# Fitting an antibody Fv to a YtkA-like domain

This site posed a problem of mixed chemistry. Arginine-bearing strands lay beside a histidine-containing stretch and loops with proline and methionine, so a binder had to accommodate charge, hydrogen bonding and nonpolar surface in one footprint. The target was a YtkA-like domain-containing protein from Stappiaceae, and the binder was an antibody Fv. Every structure and outcome here was computed, and none was measured.

Target sequence: MTGNIAKAICFVAVTPFLSAAPAFADCGDETGLLIKGDTAVLHATPPPSALEVGEPFALTLEICEAAAGMEVIRLNARMPAHGHGMNYEPELSRLDDGRYLAEGMLLHMPGEWEFVVDVRSSDQSERLTAAVDLKP

Starting Fv: VH: EVQLVQSGAEVKKPGSSVKVSCKASGYTFDEEMSHWVRQAPGQGLEWIGEIDPEYGATNYNQKFKDRATLTVDKSTSTAYMELSSLRSEDTAVYYCARTYYDEELKKARFIWGQGTLVTVSS VL: DIQMTQSPSSVSASVGDRVTITCKASQGLFDDVAWYQQKPGKSPKLLIYADGKLGSGVPSRFSDSGSGTDFTLTISSLQPEDFATYFCQQTDFLPYTFGGGTKVEIK

Binder residues carry HC for the heavy chain or LC for the light chain, and unprefixed residues belong to the target. Numbering runs sequentially along each chain and follows no antibody scheme. Each mutant was built on, and compared with, the best design so far, called the baseline.

## The light-chain loops and their heavy-chain partners

The predicted binding outlook for HC Y101H/LC L94I was negative. HC Tyr101 had rested against Ala81, while LC Leu94 lay against His84 and Asn87 and shared a backbone hydrogen bond with Met86. The mutant could not be placed reliably on the target. Either the smaller, more polar histidine or isoleucine's branching near the backbone may have been responsible.

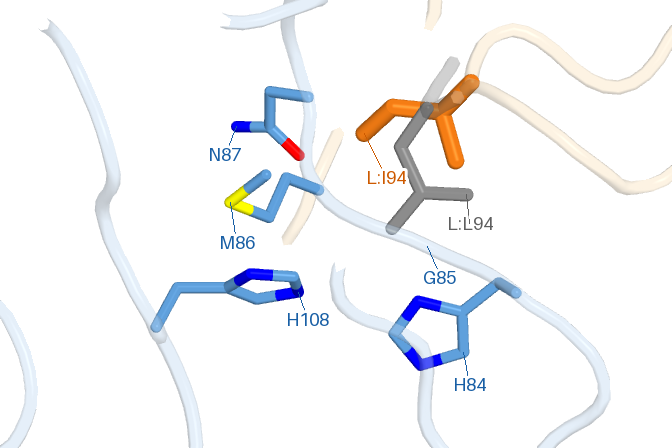
LC L94I, with the old side chain in gray, the new one in orange, and target His84, Met86, Asn87 and His108 in blue. The close-ups each come from a single predicted structure, whose polar contacts are dashed; the text goes by what most predictions agree on, which may be fewer bonds.

For the single mutant LC L94F, computed binding was weaker than the baseline's. No dependable pose emerged to show what became of the leucine's contacts. A rigid aromatic ring may have been too bulky where CDR-L3 approached His84 and Asn87 closely enough to pair backbones with Met86.

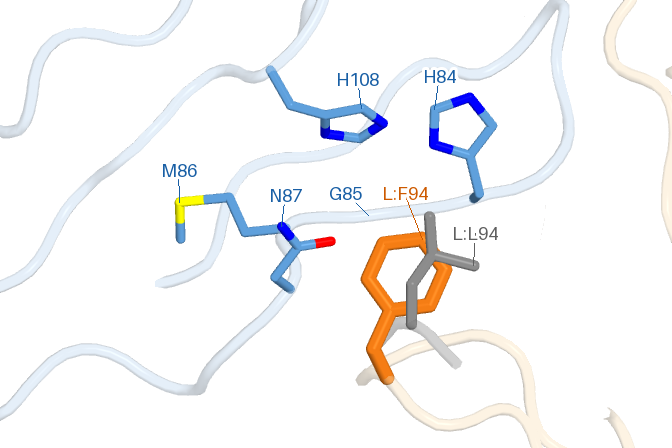
LC L94F beside target His84, Gly85, Met86, Asn87 and His108.

LC F30P was expected to leave the Fv less able to bind. In CDR-L1, LC Phe30 had covered Arg74, Leu75, Asn76, Val116 and Arg127, with a backbone hydrogen bond to Arg127. The new binding geometry was uncertain, but proline offers much less surface and constrains the backbone, so both the packing and the loop shape could have suffered.

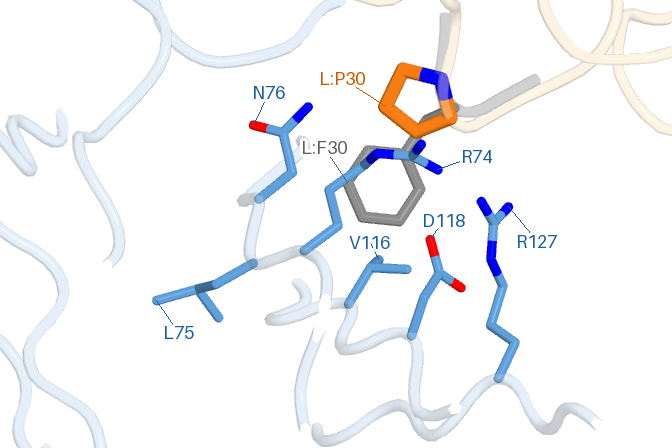
LC F30P among target Arg74, Leu75, Asn76, Val116 and Arg127.

As modelled, HC Y55V/LC D92H made the binder less sticky toward the target. HC Tyr55 had lain against Pro110 and Pro136, and LC Asp92 had a backbone hydrogen bond with Asn76. Aromatic rings pack well on proline, and valine may have fallen short of that patch. With no trustworthy pose, its effect could not be separated from that of replacing the aspartate.

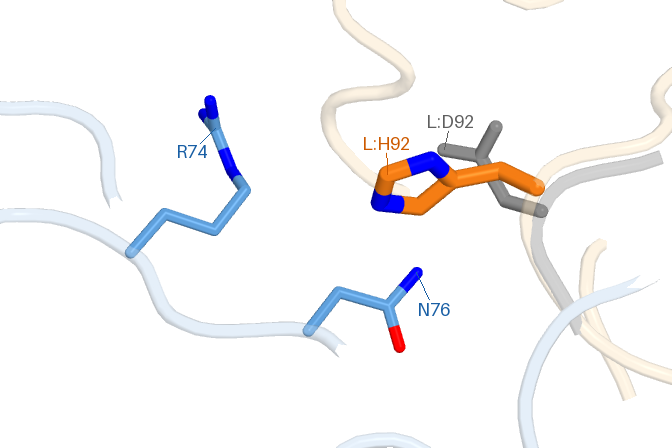
LC D92H near target Arg74 and Asn76.

For HC M33S/LC F30E, the computed binding outlook was unfavorable. HC Met33 had touched His82 and Met109, and LC Phe30 had covered the strands around Arg74. The mutant's placement was unresolved. Glutamate might seem suited to the nearby arginines, but any attraction apparently failed to offset what the paired mutations gave up.

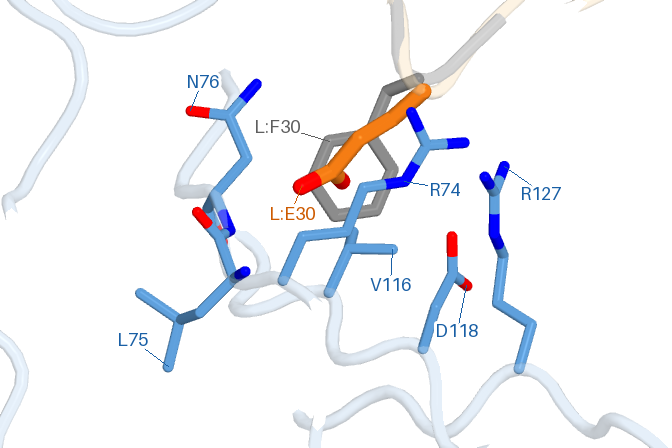
LC F30E laid onto the earlier design's pose, with target Arg74, Asn76, Val116, Asp118 and Arg127.

HC T99S/LC F30Y was predicted to bind more weakly than the baseline. Both mutations were conservative: HC Thr99, which sat against His82, lost a methyl group, and LC Phe30 gained a hydroxyl. Lost packing or a poorly accommodated polar group could explain the result, though the new contacts could not be assigned. The starting design remained the baseline.

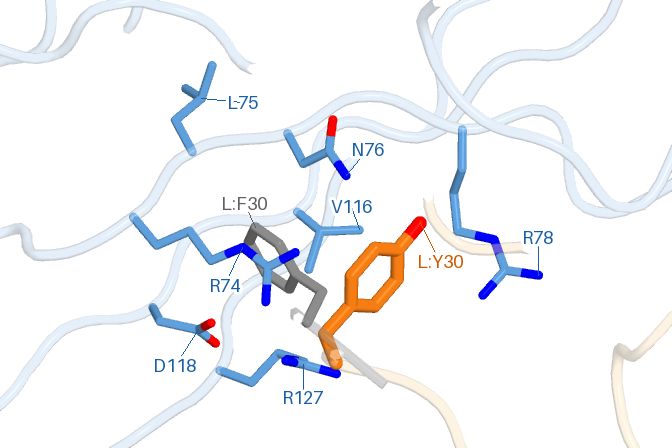
LC F30Y with target Arg74, Asn76, Arg78, Val116, Asp118 and Arg127.

## CDR-H3 and the Pro80 helix

HC Y101L/LC T91S was expected to leave the Fv better able to bind, and it became the baseline. Where HC Tyr101 had packed against Ala81, HC Leu101 reached Pro80 as well. LC Ser91, like the threonine before it, only grazed Gly83, His84 and Gly85. Elsewhere, LC Asp92 lost its backbone bond with Asn76, and LC Phe93 lost contact with Pro90. A better aliphatic fit on the nonpolar helix was a plausible cause, although neither mutation was tested alone.

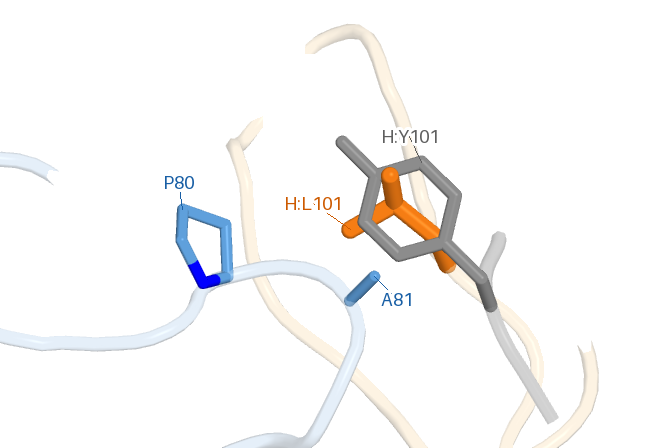
HC Y101L beside target Pro80 and Ala81.

## Acidic residues in CDR-L1 and CDR-H1

In the prediction, LC D31G rendered the binder far less sticky. LC Asp31 had formed salt bridges with Arg78 and Arg127, and without it no convincing pose was found. Glycine cannot pair with those charges and may also have loosened the loop. This single mutation pointed to the aspartate as an electrostatic anchor.

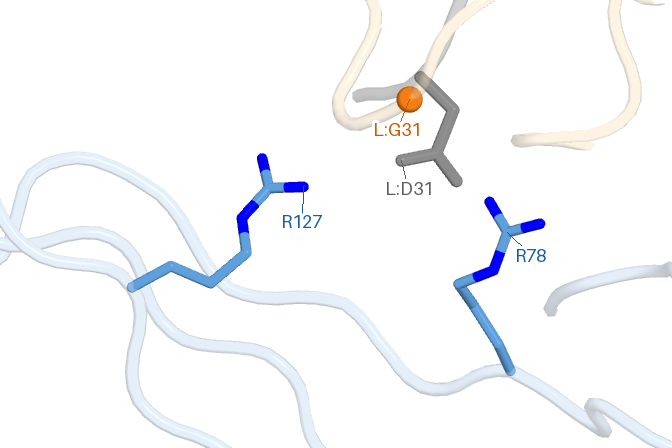
LC D31G with target Arg78 and Arg127.

The predicted binding outlook for HC E32D was neutral, and the baseline was kept. Neither glutamate nor aspartate made lasting contact with the target. Shortening a side chain outside the interface while preserving its charge presumably changed little.

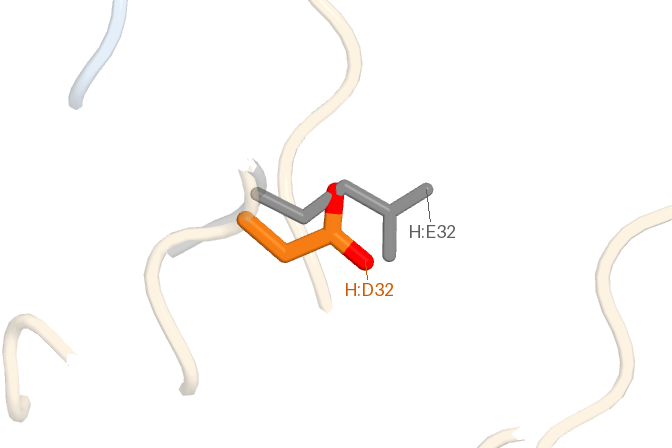
HC E32D, with no target residue close enough to be drawn.

## The His108 loop and the Arg74 strand

Modelled binding of HC N59G/LC L94T was weaker than the baseline's. HC Asn59 had packed against and hydrogen-bonded to His108, whereas glycine merely brushed Met109. LC Thr94 kept the leucine's His84 contact and bonded to Asn87, but lost the backbone pairing with Met86. LC Tyr96 gained a bond to the His84 backbone. The new polar contacts apparently did not repay the losses.

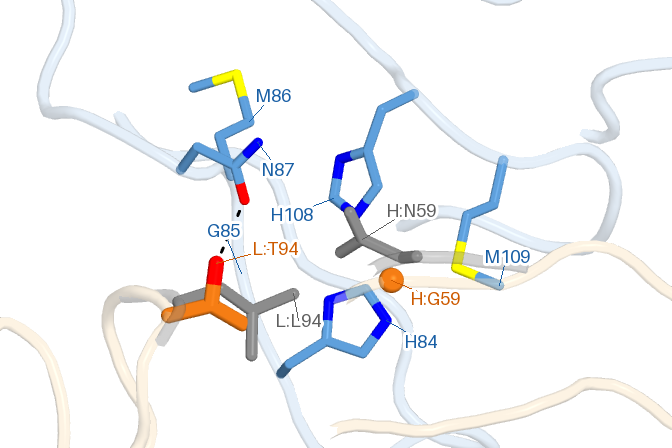
HC N59G/LC L94T with target His84, Met86, Asn87, His108 and Met109.

HC L101V/LC F30L was predicted to leave the Fv far less able to bind. HC Leu101 had covered Pro80 and Ala81, and LC Phe30 had spanned Arg74, Leu75, Asn76 and Arg127. Both replacements were smaller hydrophobic residues, and the complex could not be modelled with confidence. Nonpolar character alone seemed insufficient at one or both positions.

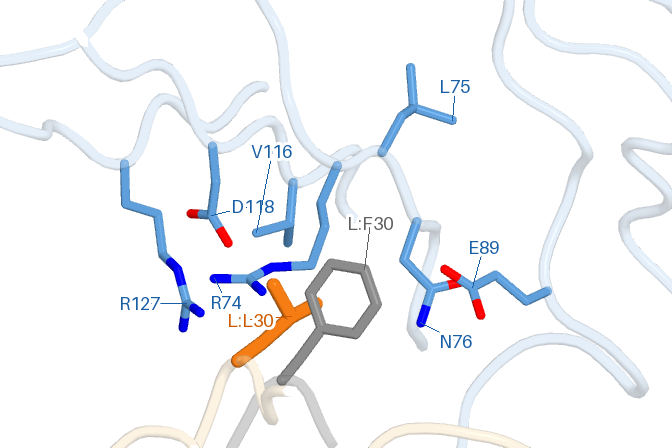
LC F30L among target Arg74, Leu75, Asn76, Glu89 and Arg127.

## Around His82 and His84

HC M33A/K106N made the binder stickier in the model, and both mutations were carried forward. HC Ala33 kept the methionine's contact with His82 but not with Met109. HC Asn106 settled against Pro80, which the lysine had only skimmed, and LC Asp92 regained its backbone bond with Asn76. The gain might have come from less crowding at His82, closer packing at Pro80, or less positive charge facing an arginine-rich site.

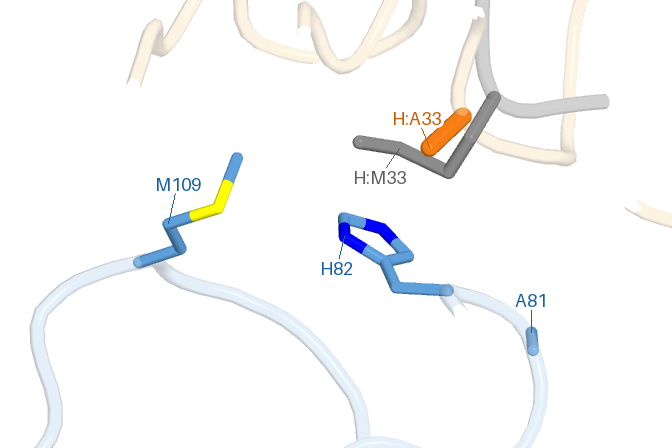
HC M33A beside target Ala81, His82 and Met109.

The computed binding outlook for HC E50F/D52E was strongly negative. HC Glu50 had hydrogen-bonded to His82 and His84 while lying against His84 and Met109, and HC Asp52 had touched His82. The mutant had no reliable placement. Phenylalanine adds bulk and cannot make those hydrogen bonds, which made it a likely cause, but the longer acid at HC position 52 may have contributed.

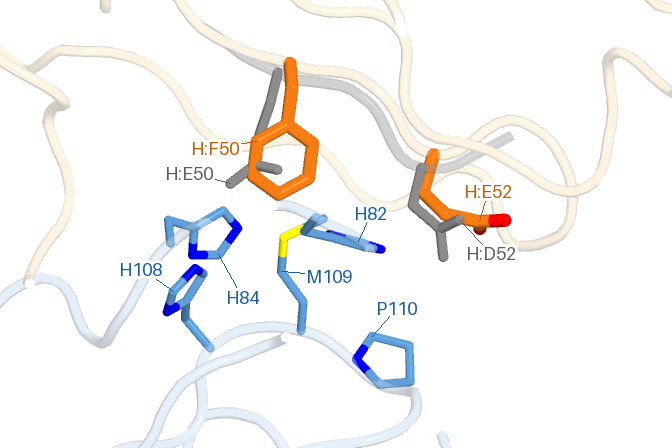
HC E50F/D52E laid onto the earlier design's pose, with target His82, His84, His108, Met109 and Pro110.

For LC Y96L, predicted binding was far stronger, and this mutant became the baseline. LC Tyr96 had packed against Gly83 and His84 and hydrogen-bonded to the backbones of His82 and Gly83. Leucine made only glancing contact with Gly83 and His84. LC Gly28 gained a backbone bond with Arg74, while HC Asn59 lost a bond to Asn87. These contacts did not explain so large a gain, though removing the ring may have let the surrounding loops seat more comfortably.

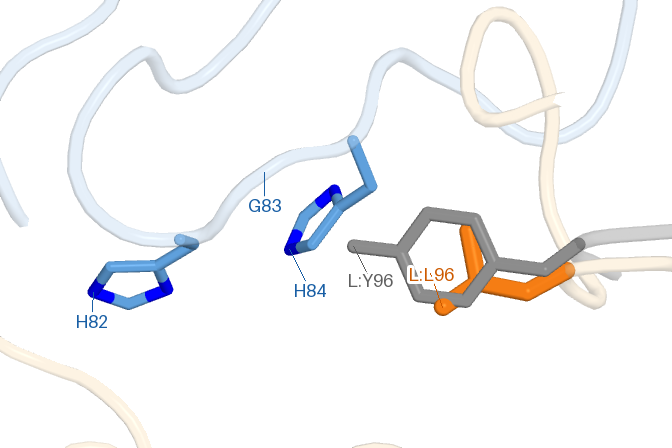
LC Y96L next to target His82, Gly83 and His84.

HC A33M/N106K, which restored the starting residues at those positions, was expected to leave the Fv less able to bind. HC Met33 touched His82 as alanine had. HC Lys106 still met Pro80 but lacked the hydrogen bond that asparagine by then made to Glu114. That bond may have mattered, although it had been absent when the alanine and asparagine first helped. The baseline kept both.

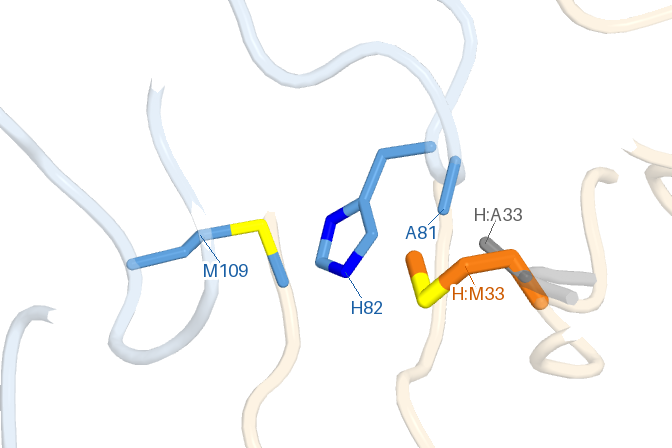
HC A33M beside target Ala81, His82 and Met109.

## CDR-H2 and CDR-L3

As computed, HC D52I/LC F93Y rendered the binder far less sticky. HC Ile52 kept the aspartate's His82 contact and added Met109. LC Tyr93 retained the phenylalanine's packing on Asn76, Tyr88 and Glu89, reached Asn87 and hydrogen-bonded to Asn76. LC Phe30 gained packing on Val116 and Arg127 and a backbone bond with Arg74. However, HC Glu50 lost its bond to His82, and LC Gly28 its bond with Arg74. Disturbing the polar surroundings of His82 may have outweighed the added contacts, but neither mutation was isolated.

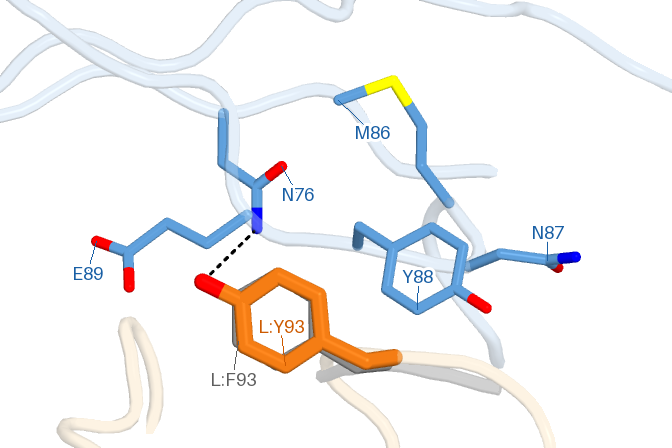
LC F93Y with target Asn76, Met86, Asn87, Tyr88 and Glu89.

## The whole interface

The best design carried HC M33A/Y101L/K106N and LC T91S/Y96L. It was predicted to bind far better than the starting Fv, and its interface was modelled with confidence.

Final Fv: VH: EVQLVQSGAEVKKPGSSVKVSCKASGYTFDEEASHWVRQAPGQGLEWIGEIDPEYGATNYNQKFKDRATLTVDKSTSTAYMELSSLRSEDTAVYYCARTYLDEELNKARFIWGQGTLVTVSS VL: DIQMTQSPSSVSASVGDRVTITCKASQGLFDDVAWYQQKPGKSPKLLIYADGKLGSGVPSRFSDSGSGTDFTLTISSLQPEDFATYFCQQSDFLPLTFGGGTKVEIK

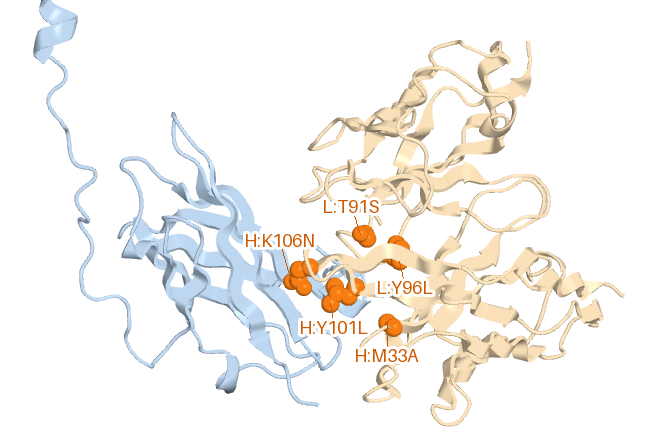
The final complex, with the target in pale blue, the binder in pale orange, and side chains that differ from the start as orange spheres.

On the arginine-bearing strands, the predictions favored an acid at LC position 31, paired with Arg78 and Arg127, and phenylalanine at LC position 30. Every mutant replacing that ring fared worse, although only proline was tested alone. In CDR-L3, they favored LC Phe93 against Asn76, Tyr88 and Glu89, and LC Leu94 with its backbone bonded to Met86. LC Ser91 and LC Asp92 extended that backbone pairing to Gly85. Leucine in place of tyrosine at LC position 96 was the clearest single gain.

Around the histidines, the favored arrangement was largely polar: HC Glu50 bonded to His82 and His84, HC Asp52 sat alongside, HC His35 bonded to the His82 backbone, and HC Asn59 held His108. The prolines were met by HC Tyr55 at Pro110 and Pro136, and by HC Leu101 and HC Asn106 at Pro80. That asparagine was preferred together with the small HC Ala33. HC Lys107 remained close to the like charges of Arg78 and Arg127, a possible liability that went untested.

The predictions argued against removing the CDR-L1 acid or ring, putting phenylalanine at LC position 94 and, on the evidence of paired mutations, making the CDR-H2 acids hydrophobic. They appeared to favor matched charges and an uncrowded, polar fit around His82 and His84 over simply adding contacts.